User: A glutamate in one of my target's loops takes hydrogen bonds from three consecutive residues of my nanobody. The target is an HTH gntR-type domain-containing protein from Coriobacteriia.

Target: MPIWLQLRHRLVYLIESGLFEEGERLPTVRELSVSLGINYNTVSKVYQDIERDGYINSKRGKGTFVSQIASRGEAGVKDEAETLTDDYIRRCLELGIPLSQIASLLEGRLEVANGSC

Starting nanobody: QVQLQESGGGLVQAGGSLRLSCAVSGSISSINLMGWYRQAPGKQREFVASITRSGRTKYRDSVKGRFTISRDNAKNTVYLQMNSLKPEDTAVYYCNARRVDPPTIYTEYIYWGQGTQVTVSS

Predicted structure:
């Protein structure tokens, strides 16, 4: 697993589990880069990515903070299987596979998995 | 050092109630997340409920509406009120506390109690 994805998963886990609560200040990009030994630009891009997804928000001169959990929390959380499926669809689109073909691709892989029956 | 001690378990008829307590030695304010887990014989330990420092709660779907987690910072205690108990709730219940070191975000301190038996008879 790439380092940027490991970092993303860890930060999302901390926020979604409630170990980091809404309104808590995160380490700065610089602080986290130094403490983990990870390239500054890698940490910065992860912060931008999870900010885009609504996990954190930045306030200039004040730092970066955990966003309100209501958009991700108790009332509307997709189950884990649905989350995995959305990620699969997104990655297929990034590879250039059109929406109309994604279901056929998945059906083919399912038949491979079940083909020994 | 954080030490956790559960109490309040016991035998109860289906449909009954129990209140579990978890006494925290040391400062509860240093703990990011408190929770309850349970383990029935031959099964994996499973999440039951959690409560954050600010009081935000989460529950396993099968207990939502029946169980309530709460904390009393003045008493350094976390509670699990269990109502409408079912035989499938029978398990050893464990108190759990978690603290994360913010500078590294990967250093997590996890504390467990010794467990308290809850048995629900039909």
């Amino acid at each position: 697993m790439p380092i940027w994805l490991q970092l993303r998963h860890r930060l999302v886990y901390l926020i979604e589990s409630g170990l980091f609560e809404e309104g808590e200040r995160l380490p700065t990009v610089r602080e986290l880069s130094v403490s983990l030994g990870i390239n500054y630009n890698t940490v910065s891009k992860v912060y931008q990515d999870i900010e885009r997804d609504g996990y954190i928000n930045s306030k200039r001169g004040k730092g970066t903070f955990v966003s309100q959990i209501a958009s991700r929390g108790e009332a509307g959380v997709k189950d884990e299987a649905e989350t995995l499926t959305d990620d699969y669809i997104r990655r297929c689109l990034e590879l250039g596979i059109p929406l109309s073909q994604i279901a056929s691709l998945l059906e083919g892989r399912l038949e491979v998995a079940n083909g020994s029956c | 050092q954080v030490q956790l001690q559960e109490s309040g378990g016991g035998l109860v008829q289906a449909g009954g109630s129990l209140r579990l307590s978890c006494a925290v030695s040391g400062s509860i304010s240093s703990i990011n997340l408190m929770g309850w887990y349970r383990q029935a014989p031959g099964k994996q330990r499973e999440f039951v409920a959690s409560i954050t420092r600010s009081g935000r709660t989460k529950y396993r779907d099968s207990v939502k509406g029946r169980f309530t987690i709460s904390r009393d910072n003045a008493k350094n205690t976390v509670y699990l009120q269990m109502n409408s108990l079912k035989p499938e709730d029978t398990a050893v219940y464990y108190c759990n506390a978690r603290r994360v070191d913010p500078p590294t975000i990967y250093t997590e301190y996890i504390y467990w109690g010794q467990g308290t038996q809850v048995t629900v008879s039909s």

How does the binder sit?

Advisor: Every structure and outcome here is computed, not measured. Numbering is sequential along each chain. That glutamate is the target's Glu21, held by the binder's CDR2. CDR1 rests on target Leu19, while CDR3 reaches helices bearing target Arg10, Leu14, Leu32 and Leu36.

User: Take Pro102 to Ile with Glu108 to Thr. Binder Pro102 grazes target Pro27, and Glu108 forms a salt bridge with target Arg10. Does this variant at least match the start?

Advisor: Yes, it is predicted to match it, so the start remains the working design. Ile102 packs against target Phe20 and Pro27, and Thr108 hydrogen-bonds to Arg10. The pose shifts and loses hydrogen bonds to target Glu16 and Tyr13, perhaps offsetting the new packing.

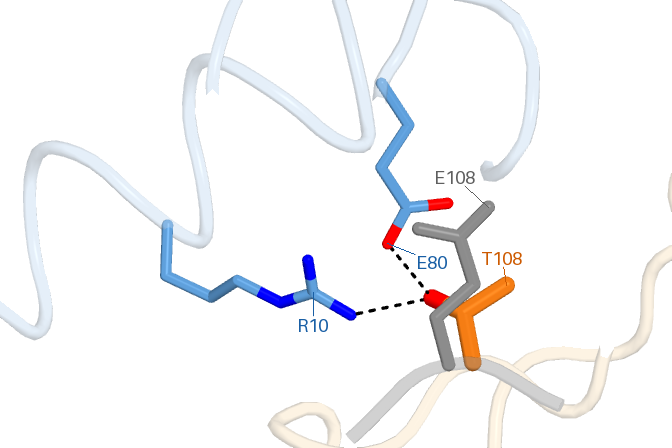
Glu108 to Thr near target Arg10 and Glu80, with the old side chain gray, the new one orange and target residues blue. In every panel, a dashed line is a polar contact in that particular model; the text follows the consensus of the predictions, so the two can differ.

User: Is Pro102 to Ile with Arg53 to Asn an improvement? Binder Arg53 bonds to target Glu21 through its backbone.

Advisor: No, predicted binding is neither better nor worse. Ile102 meets target Phe20, and Asn53 keeps the backbone bond, which presumably needs no particular side chain.

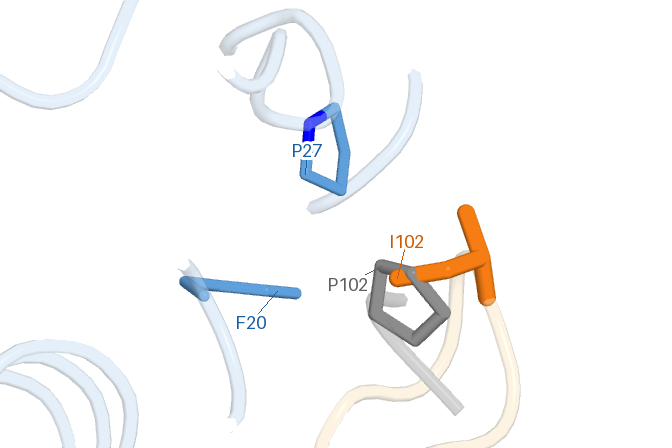
Pro102 to Ile near target Phe20 and Pro27.

User: Say we make Leu33 to His and Arg98 to Asn. Both old residues lie against target Leu19, and Arg98 hydrogen-bonds to target Tyr13. Gain, loss or no real change?

Advisor: A predicted loss, with no reliable pose to inspect. Polar replacements may cover the leucine poorly, but neither swap can be singled out.

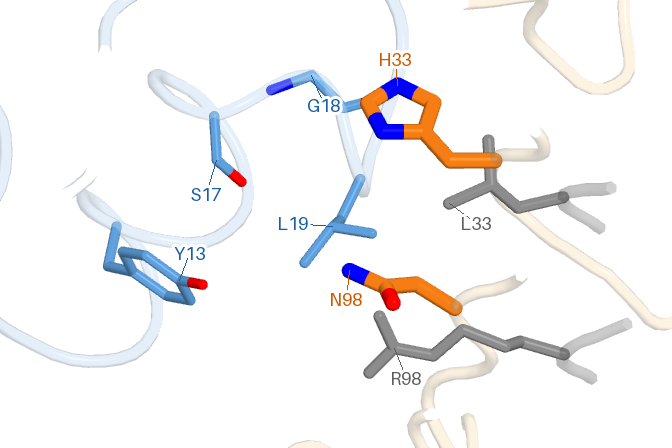
Leu33 to His and Arg98 to Asn near target Tyr13 and Leu19.

User: What affinity change is expected from Leu33 to Arg, Thr52 to Gly, Ser54 to Arg and Lys58 to Arg? Leu33 touches target Leu19, and Thr52 touches target Gly18. Thr52 and Ser54 hydrogen-bond to target Glu21, and Lys58 to the backbone of target Glu16.

Advisor: A predicted increase, making this the working design. Arg33 bonds to the target's backbone at Gly18, and Arg58 at Glu16 and Ser17. Arg54 lies along target Glu21, Gly23 and Glu24 and bonds to the Glu22 backbone. Gly52 hardly touches Glu21, but the backbones of binder Gly55 and Arg56 now bond to it. Glycine may let the glutamate nestle into CDR2, and arginines suit an acidic loop, though the four swaps share the credit.

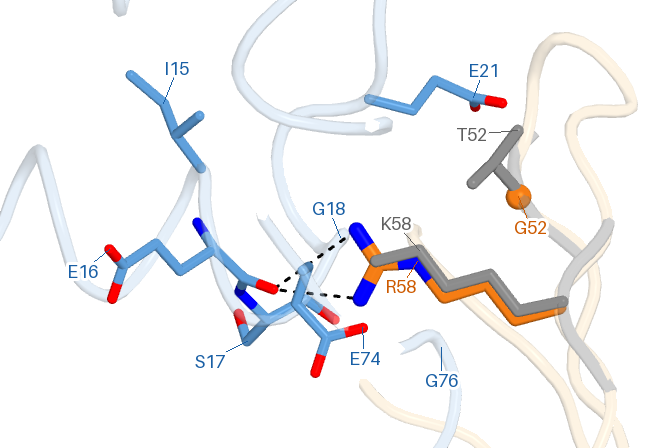
Lys58 to Arg and Thr52 to Gly near target Glu16, Ser17 and Glu21.

User: I can only afford improvements. Does Arg33 to Tyr, Arg98 to Tyr, Pro103 to Asp and Glu108 to Lys qualify? In the working design, these contact target Gly18, Leu19, Ser35 and Tyr13, respectively.

Advisor: It doesn't. Predicted binding drops sharply, and the pose is uncertain. Removing two arginines beside an acidic loop could hurt, as could putting lysine near target Arg10.

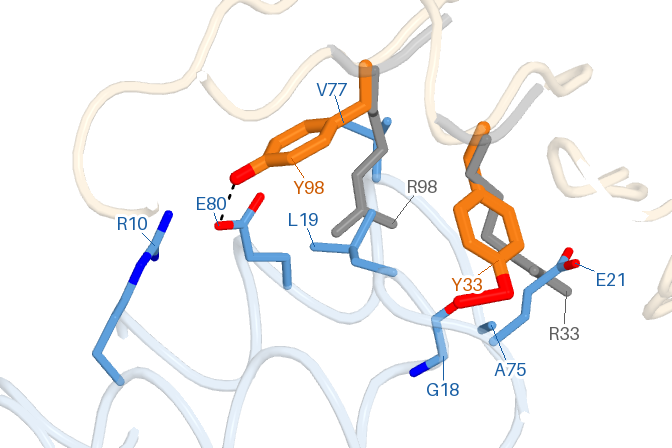
Arg33 to Tyr and Arg98 to Tyr near target Gly18, Leu19 and Glu21.

User: Does Arg56 to Glu, Arg58 to Gln, Arg98 to Phe and Ile110 to Met do anything at all? Arg56 pairs with target Glu22, Arg58 bonds to target Glu16 and Ser17, Arg98 covers target Leu19, and Ile110 brushes target Glu80.

Advisor: Yes, it greatly weakens modelled binding, leaving no trustworthy pose. Three positive charges disappear, and binder Glu56 would probably repel the glutamate that arginine attracts.

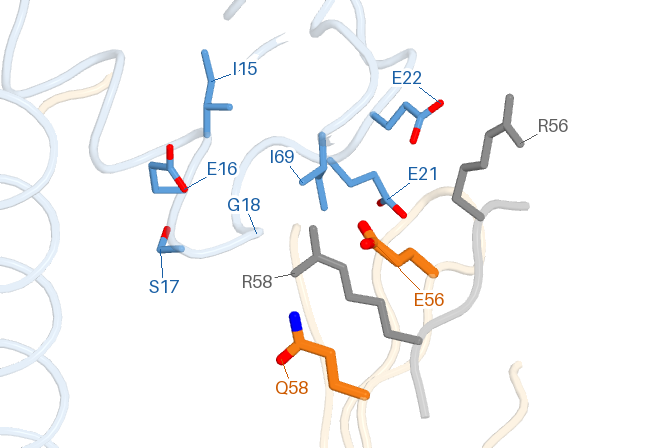
Arg56 to Glu and Arg58 to Gln near target Glu16, Ser17 and Glu22.

User: Consider Arg33 to Phe, Gly55 to Tyr, Arg98 to Val and Thr104 to Leu. The first three contact target Gly18, Glu21 and Leu19, respectively, and Thr104 skims target Leu32, Ser35 and Leu36. Is this at least as good as the working design?

Advisor: No, it is predicted to fall far short. Phe33 and Val98 both pack against Leu19, while Leu104 only brushes Ser35. The pose moves, and binder positions 55 and 56 lose their backbone bonds to Glu21. Hydrophobic contact apparently cannot replace that polar network.

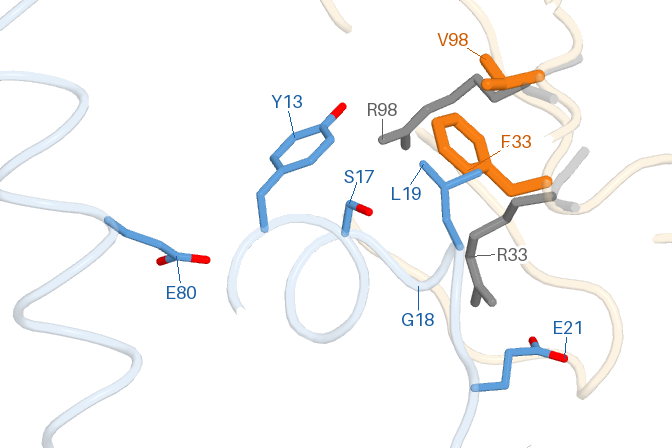
Arg33 to Phe and Arg98 to Val near target Gly18, Leu19 and Glu21.

User: Would Arg53 to His with Tyr59 to Ser improve things? Arg53 has its backbone bond to target Glu21, and Tyr59 lightly touches target Gly76 and Val77.

Advisor: No, computed binding is about the same. His53 keeps the bond and Ser59 still grazes Val77, so neither old side chain seems to contribute much.

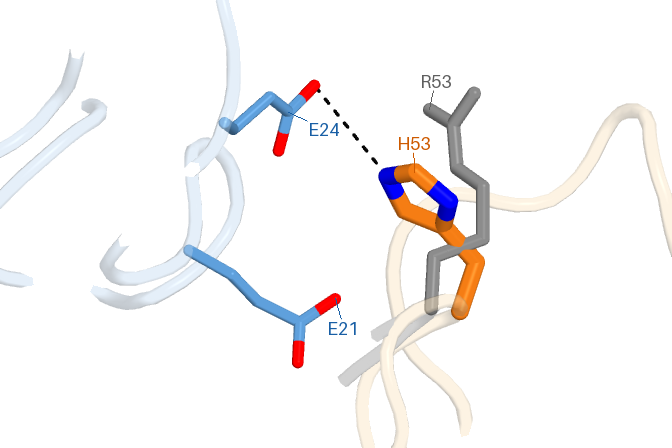
Arg53 to His near target Glu21 and Glu24.

User: And Arg53 to Asn with Val100 to Gln: gain, loss or neither? Arg53 bonds to target Glu21, while Val100 sits against target Leu14 and Leu19.

Advisor: A large predicted loss, without a dependable pose. Asn53 seems harmless in the earlier variant, so suspicion falls on Gln100, which would put a polar amide against two leucines.

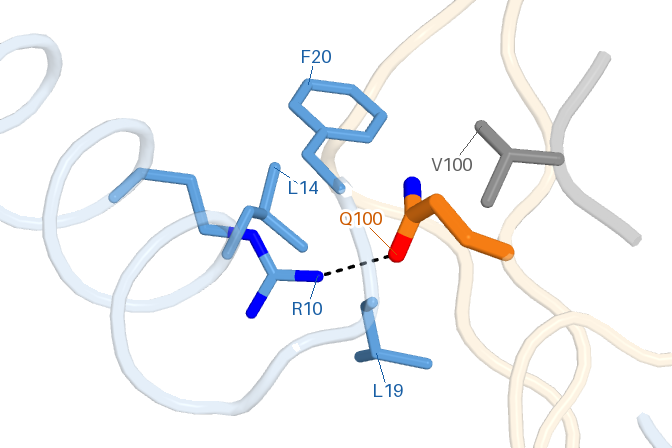
Val100 to Gln near target Leu14, Leu19 and Phe20.

User: What affinity change should I expect from Arg53 to Lys with Gly55 to Gln? Both old residues offer backbone bonds to target Glu21.

Advisor: None to speak of in the prediction. Lys53 keeps its bond, while Gln55 makes only faint contact, and binder Phe47 leaves target Val77. The remaining CDR2 bonds probably suffice to hold the glutamate.

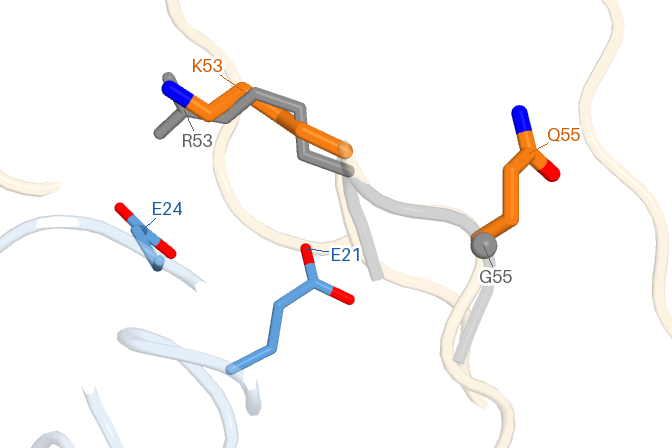
Arg53 to Lys and Gly55 to Gln near target Glu21 and Glu24.

User: Does Arg98 to Glu with Tyr106 to Arg earn a place on an improvements-only budget? Arg98 rests on target Leu19, and Tyr106 on target Arg10 and Leu36.

Advisor: It doesn't, as predicted binding falls steeply. Glu98 still touches Leu19, and Arg106 bonds to the Leu36 backbone, while binder Arg33 moves from target Gly18 to Ser17. Charge may explain it: Glu98 brings acid toward an acidic surface, and Arg106 sits near the target's positive Arg10.

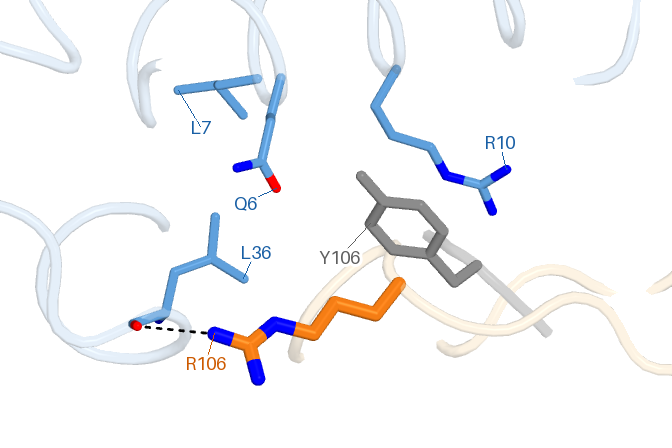
Tyr106 to Arg near target Arg10 and Leu36.

User: Does Arg33 to Phe, Arg53 to Lys, Arg54 to Gly and Val100 to Thr affect binding? Arg33 holds target Gly18, Arg53 and Arg54 hold target Glu21, and Val100 meets target Leu14 and Leu19.

Advisor: Yes, it is predicted to weaken it severely, and no pose is convincing. Lys53 is tolerated elsewhere, so the likelier causes are the arginines lost at 33 and 54 or a hydroxyl placed against the leucines.

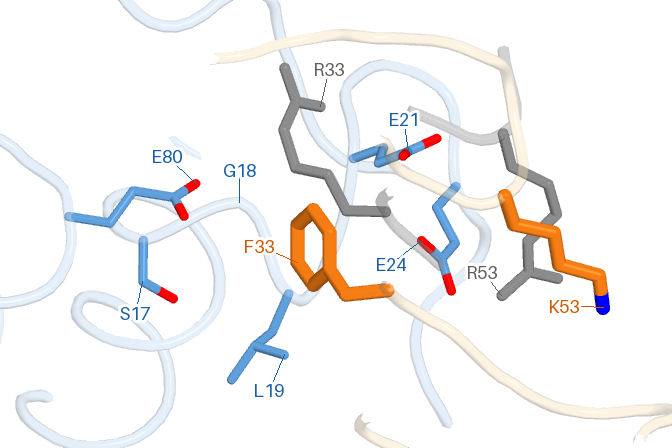
Arg33 to Phe and Arg53 to Lys near target Gly18, Glu21 and Glu24.

User: Does Gly52 to Ala with Val100 to Leu match the working design? Gly52 just reaches target Glu21, and Val100 packs against target Leu14 and Leu19.

Advisor: No, it falls well short in the prediction. Ala52 presses on Glu21, and Leu100 trades Leu19 for target Phe20. Binder Arg53 and Arg54 lose bonds to Glu21 and target Glu22, respectively, and binder Asn32 stops packing on Leu19. Each swap adds just one carbon, suggesting a tight fit at one or both positions.

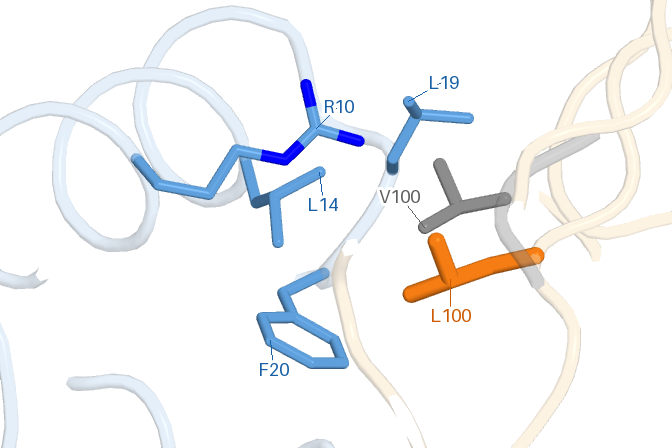
Val100 to Leu near target Leu14, Leu19 and Phe20.

User: Is Gly52 to Lys with Arg53 to Asn an improvement? Both old residues sit by target Glu21, with only Arg53 bonded to it.

Advisor: No, a major predicted regression, with the pose unresolved. Given the earlier tolerance for Asn53, lysine is the probable cause. Its charge complements glutamate, but there seems to be no room for it.

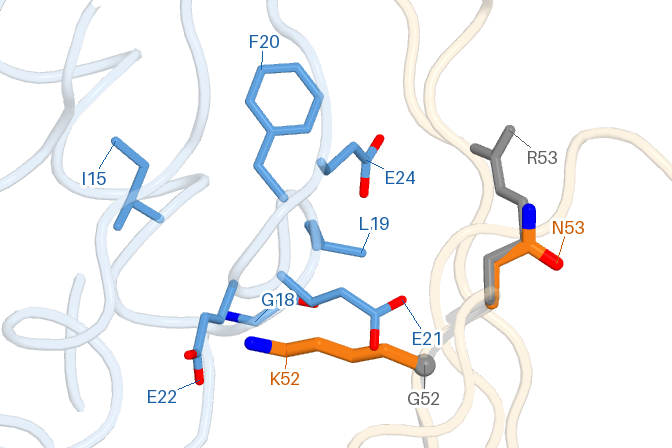
Gly52 to Lys and Arg53 to Asn, overlaid on the working design's pose, near target Gly18 and Glu21.

User: Say we make Pro103 to Arg and Tyr106 to Val. The Pro103 backbone bonds to target Ser35, and Tyr106 leans on target Arg10 and Leu36. Gain, loss or no change?

Advisor: A predicted gain, and this becomes the working design. Arg103 keeps the Ser35 bond, and the Val106 backbone bonds to Arg10. Binder Thr104 now packs against Leu36, binder Ile105 against target Pro27, and binder Arg33 forms a salt bridge with target Glu21, though binder Gly55 loses its bond there. Shedding the two rings may let CDR3 settle closer.

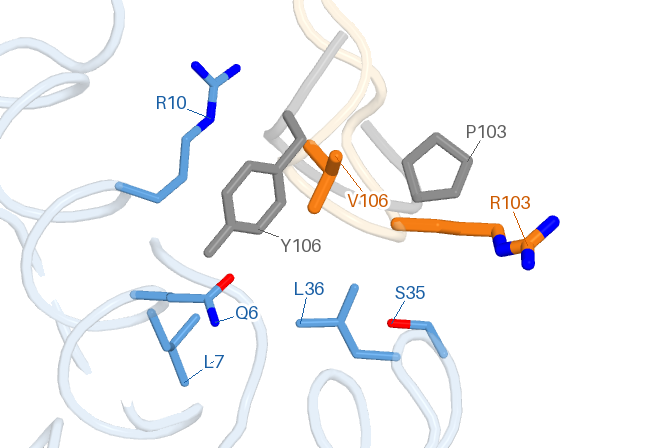
Tyr106 to Val and Pro103 to Arg near target Arg10, Ser35 and Leu36.

User: What is the expected change for Ile105 to Leu with Ile110 to Asp? Ile105 sits among target Leu11, Leu14, Phe20, Pro27 and Leu32, with a backbone bond to target Arg10. Ile110 has no lasting contact.

Advisor: An increase in predicted affinity, so both swaps carry forward. Leu105 keeps all those contacts except Leu11, and Asp110 stays clear of the target. Binder Glu108 gains a salt bridge with Arg10, while binder Arg54 loses its bond to target Glu22. Leucine may fit the hydrophobic pocket better, but the contacts don't show which swap is responsible.

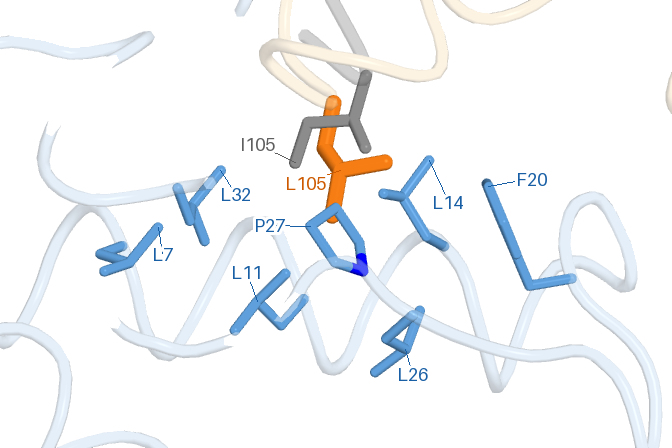
Ile105 to Leu near target Leu14, Phe20, Pro27 and Leu32.

User: Which design is best overall, and what does this target want?

Advisor: That last variant, predicted to bind far better than the start, with moderate confidence in its interface. It carries Arg33, Gly52, Arg54, Arg58, Arg103, Leu105, Val106 and Asp110.

Final nanobody: QVQLQESGGGLVQAGGSLRLSCAVSGSISSINRMGWYRQAPGKQREFVASIGRRGRTRYRDSVKGRFTISRDNAKNTVYLQMNSLKPEDTAVYYCNARRVDPRTLVTEYDYWGQGTQVTVSS

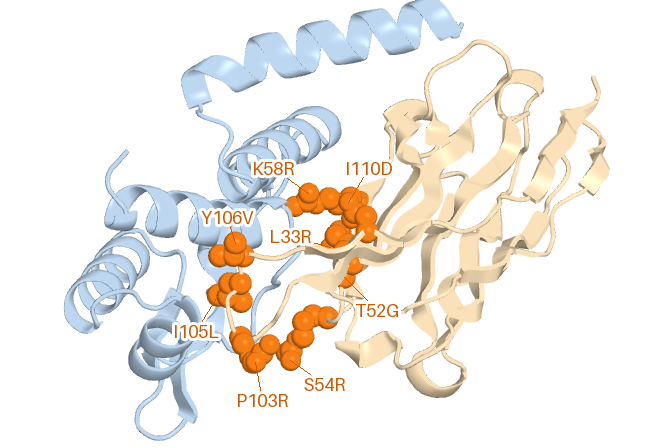
The final complex, with the target pale blue, the binder pale orange and side chains changed from the start as orange spheres.

The predictions favor a positively charged face against the target's acidic loop: binder arginines at 33, 54, 56 and 58, with glycine at 52 leaving room for CDR2 backbone bonds to target Glu21. Binder position 53 accepts several side chains. Arg98 belongs over target Leu19, since every variant replacing it fares worse, though always alongside other swaps.

On the hydrophobic side, they favor binder Val100 against target Leu14, Leu19 and Phe20, and an aliphatic residue at 105, preferably leucine, in the neighboring pocket. Binder Arg103 and Val106 work as a pair, and the backbones at 105 and 106 join Glu108 in holding target Arg10. The swaps to avoid appear to be any side chain at binder position 52, polar or larger residues at 100, aromatics at 33 and acids at 56 or 98.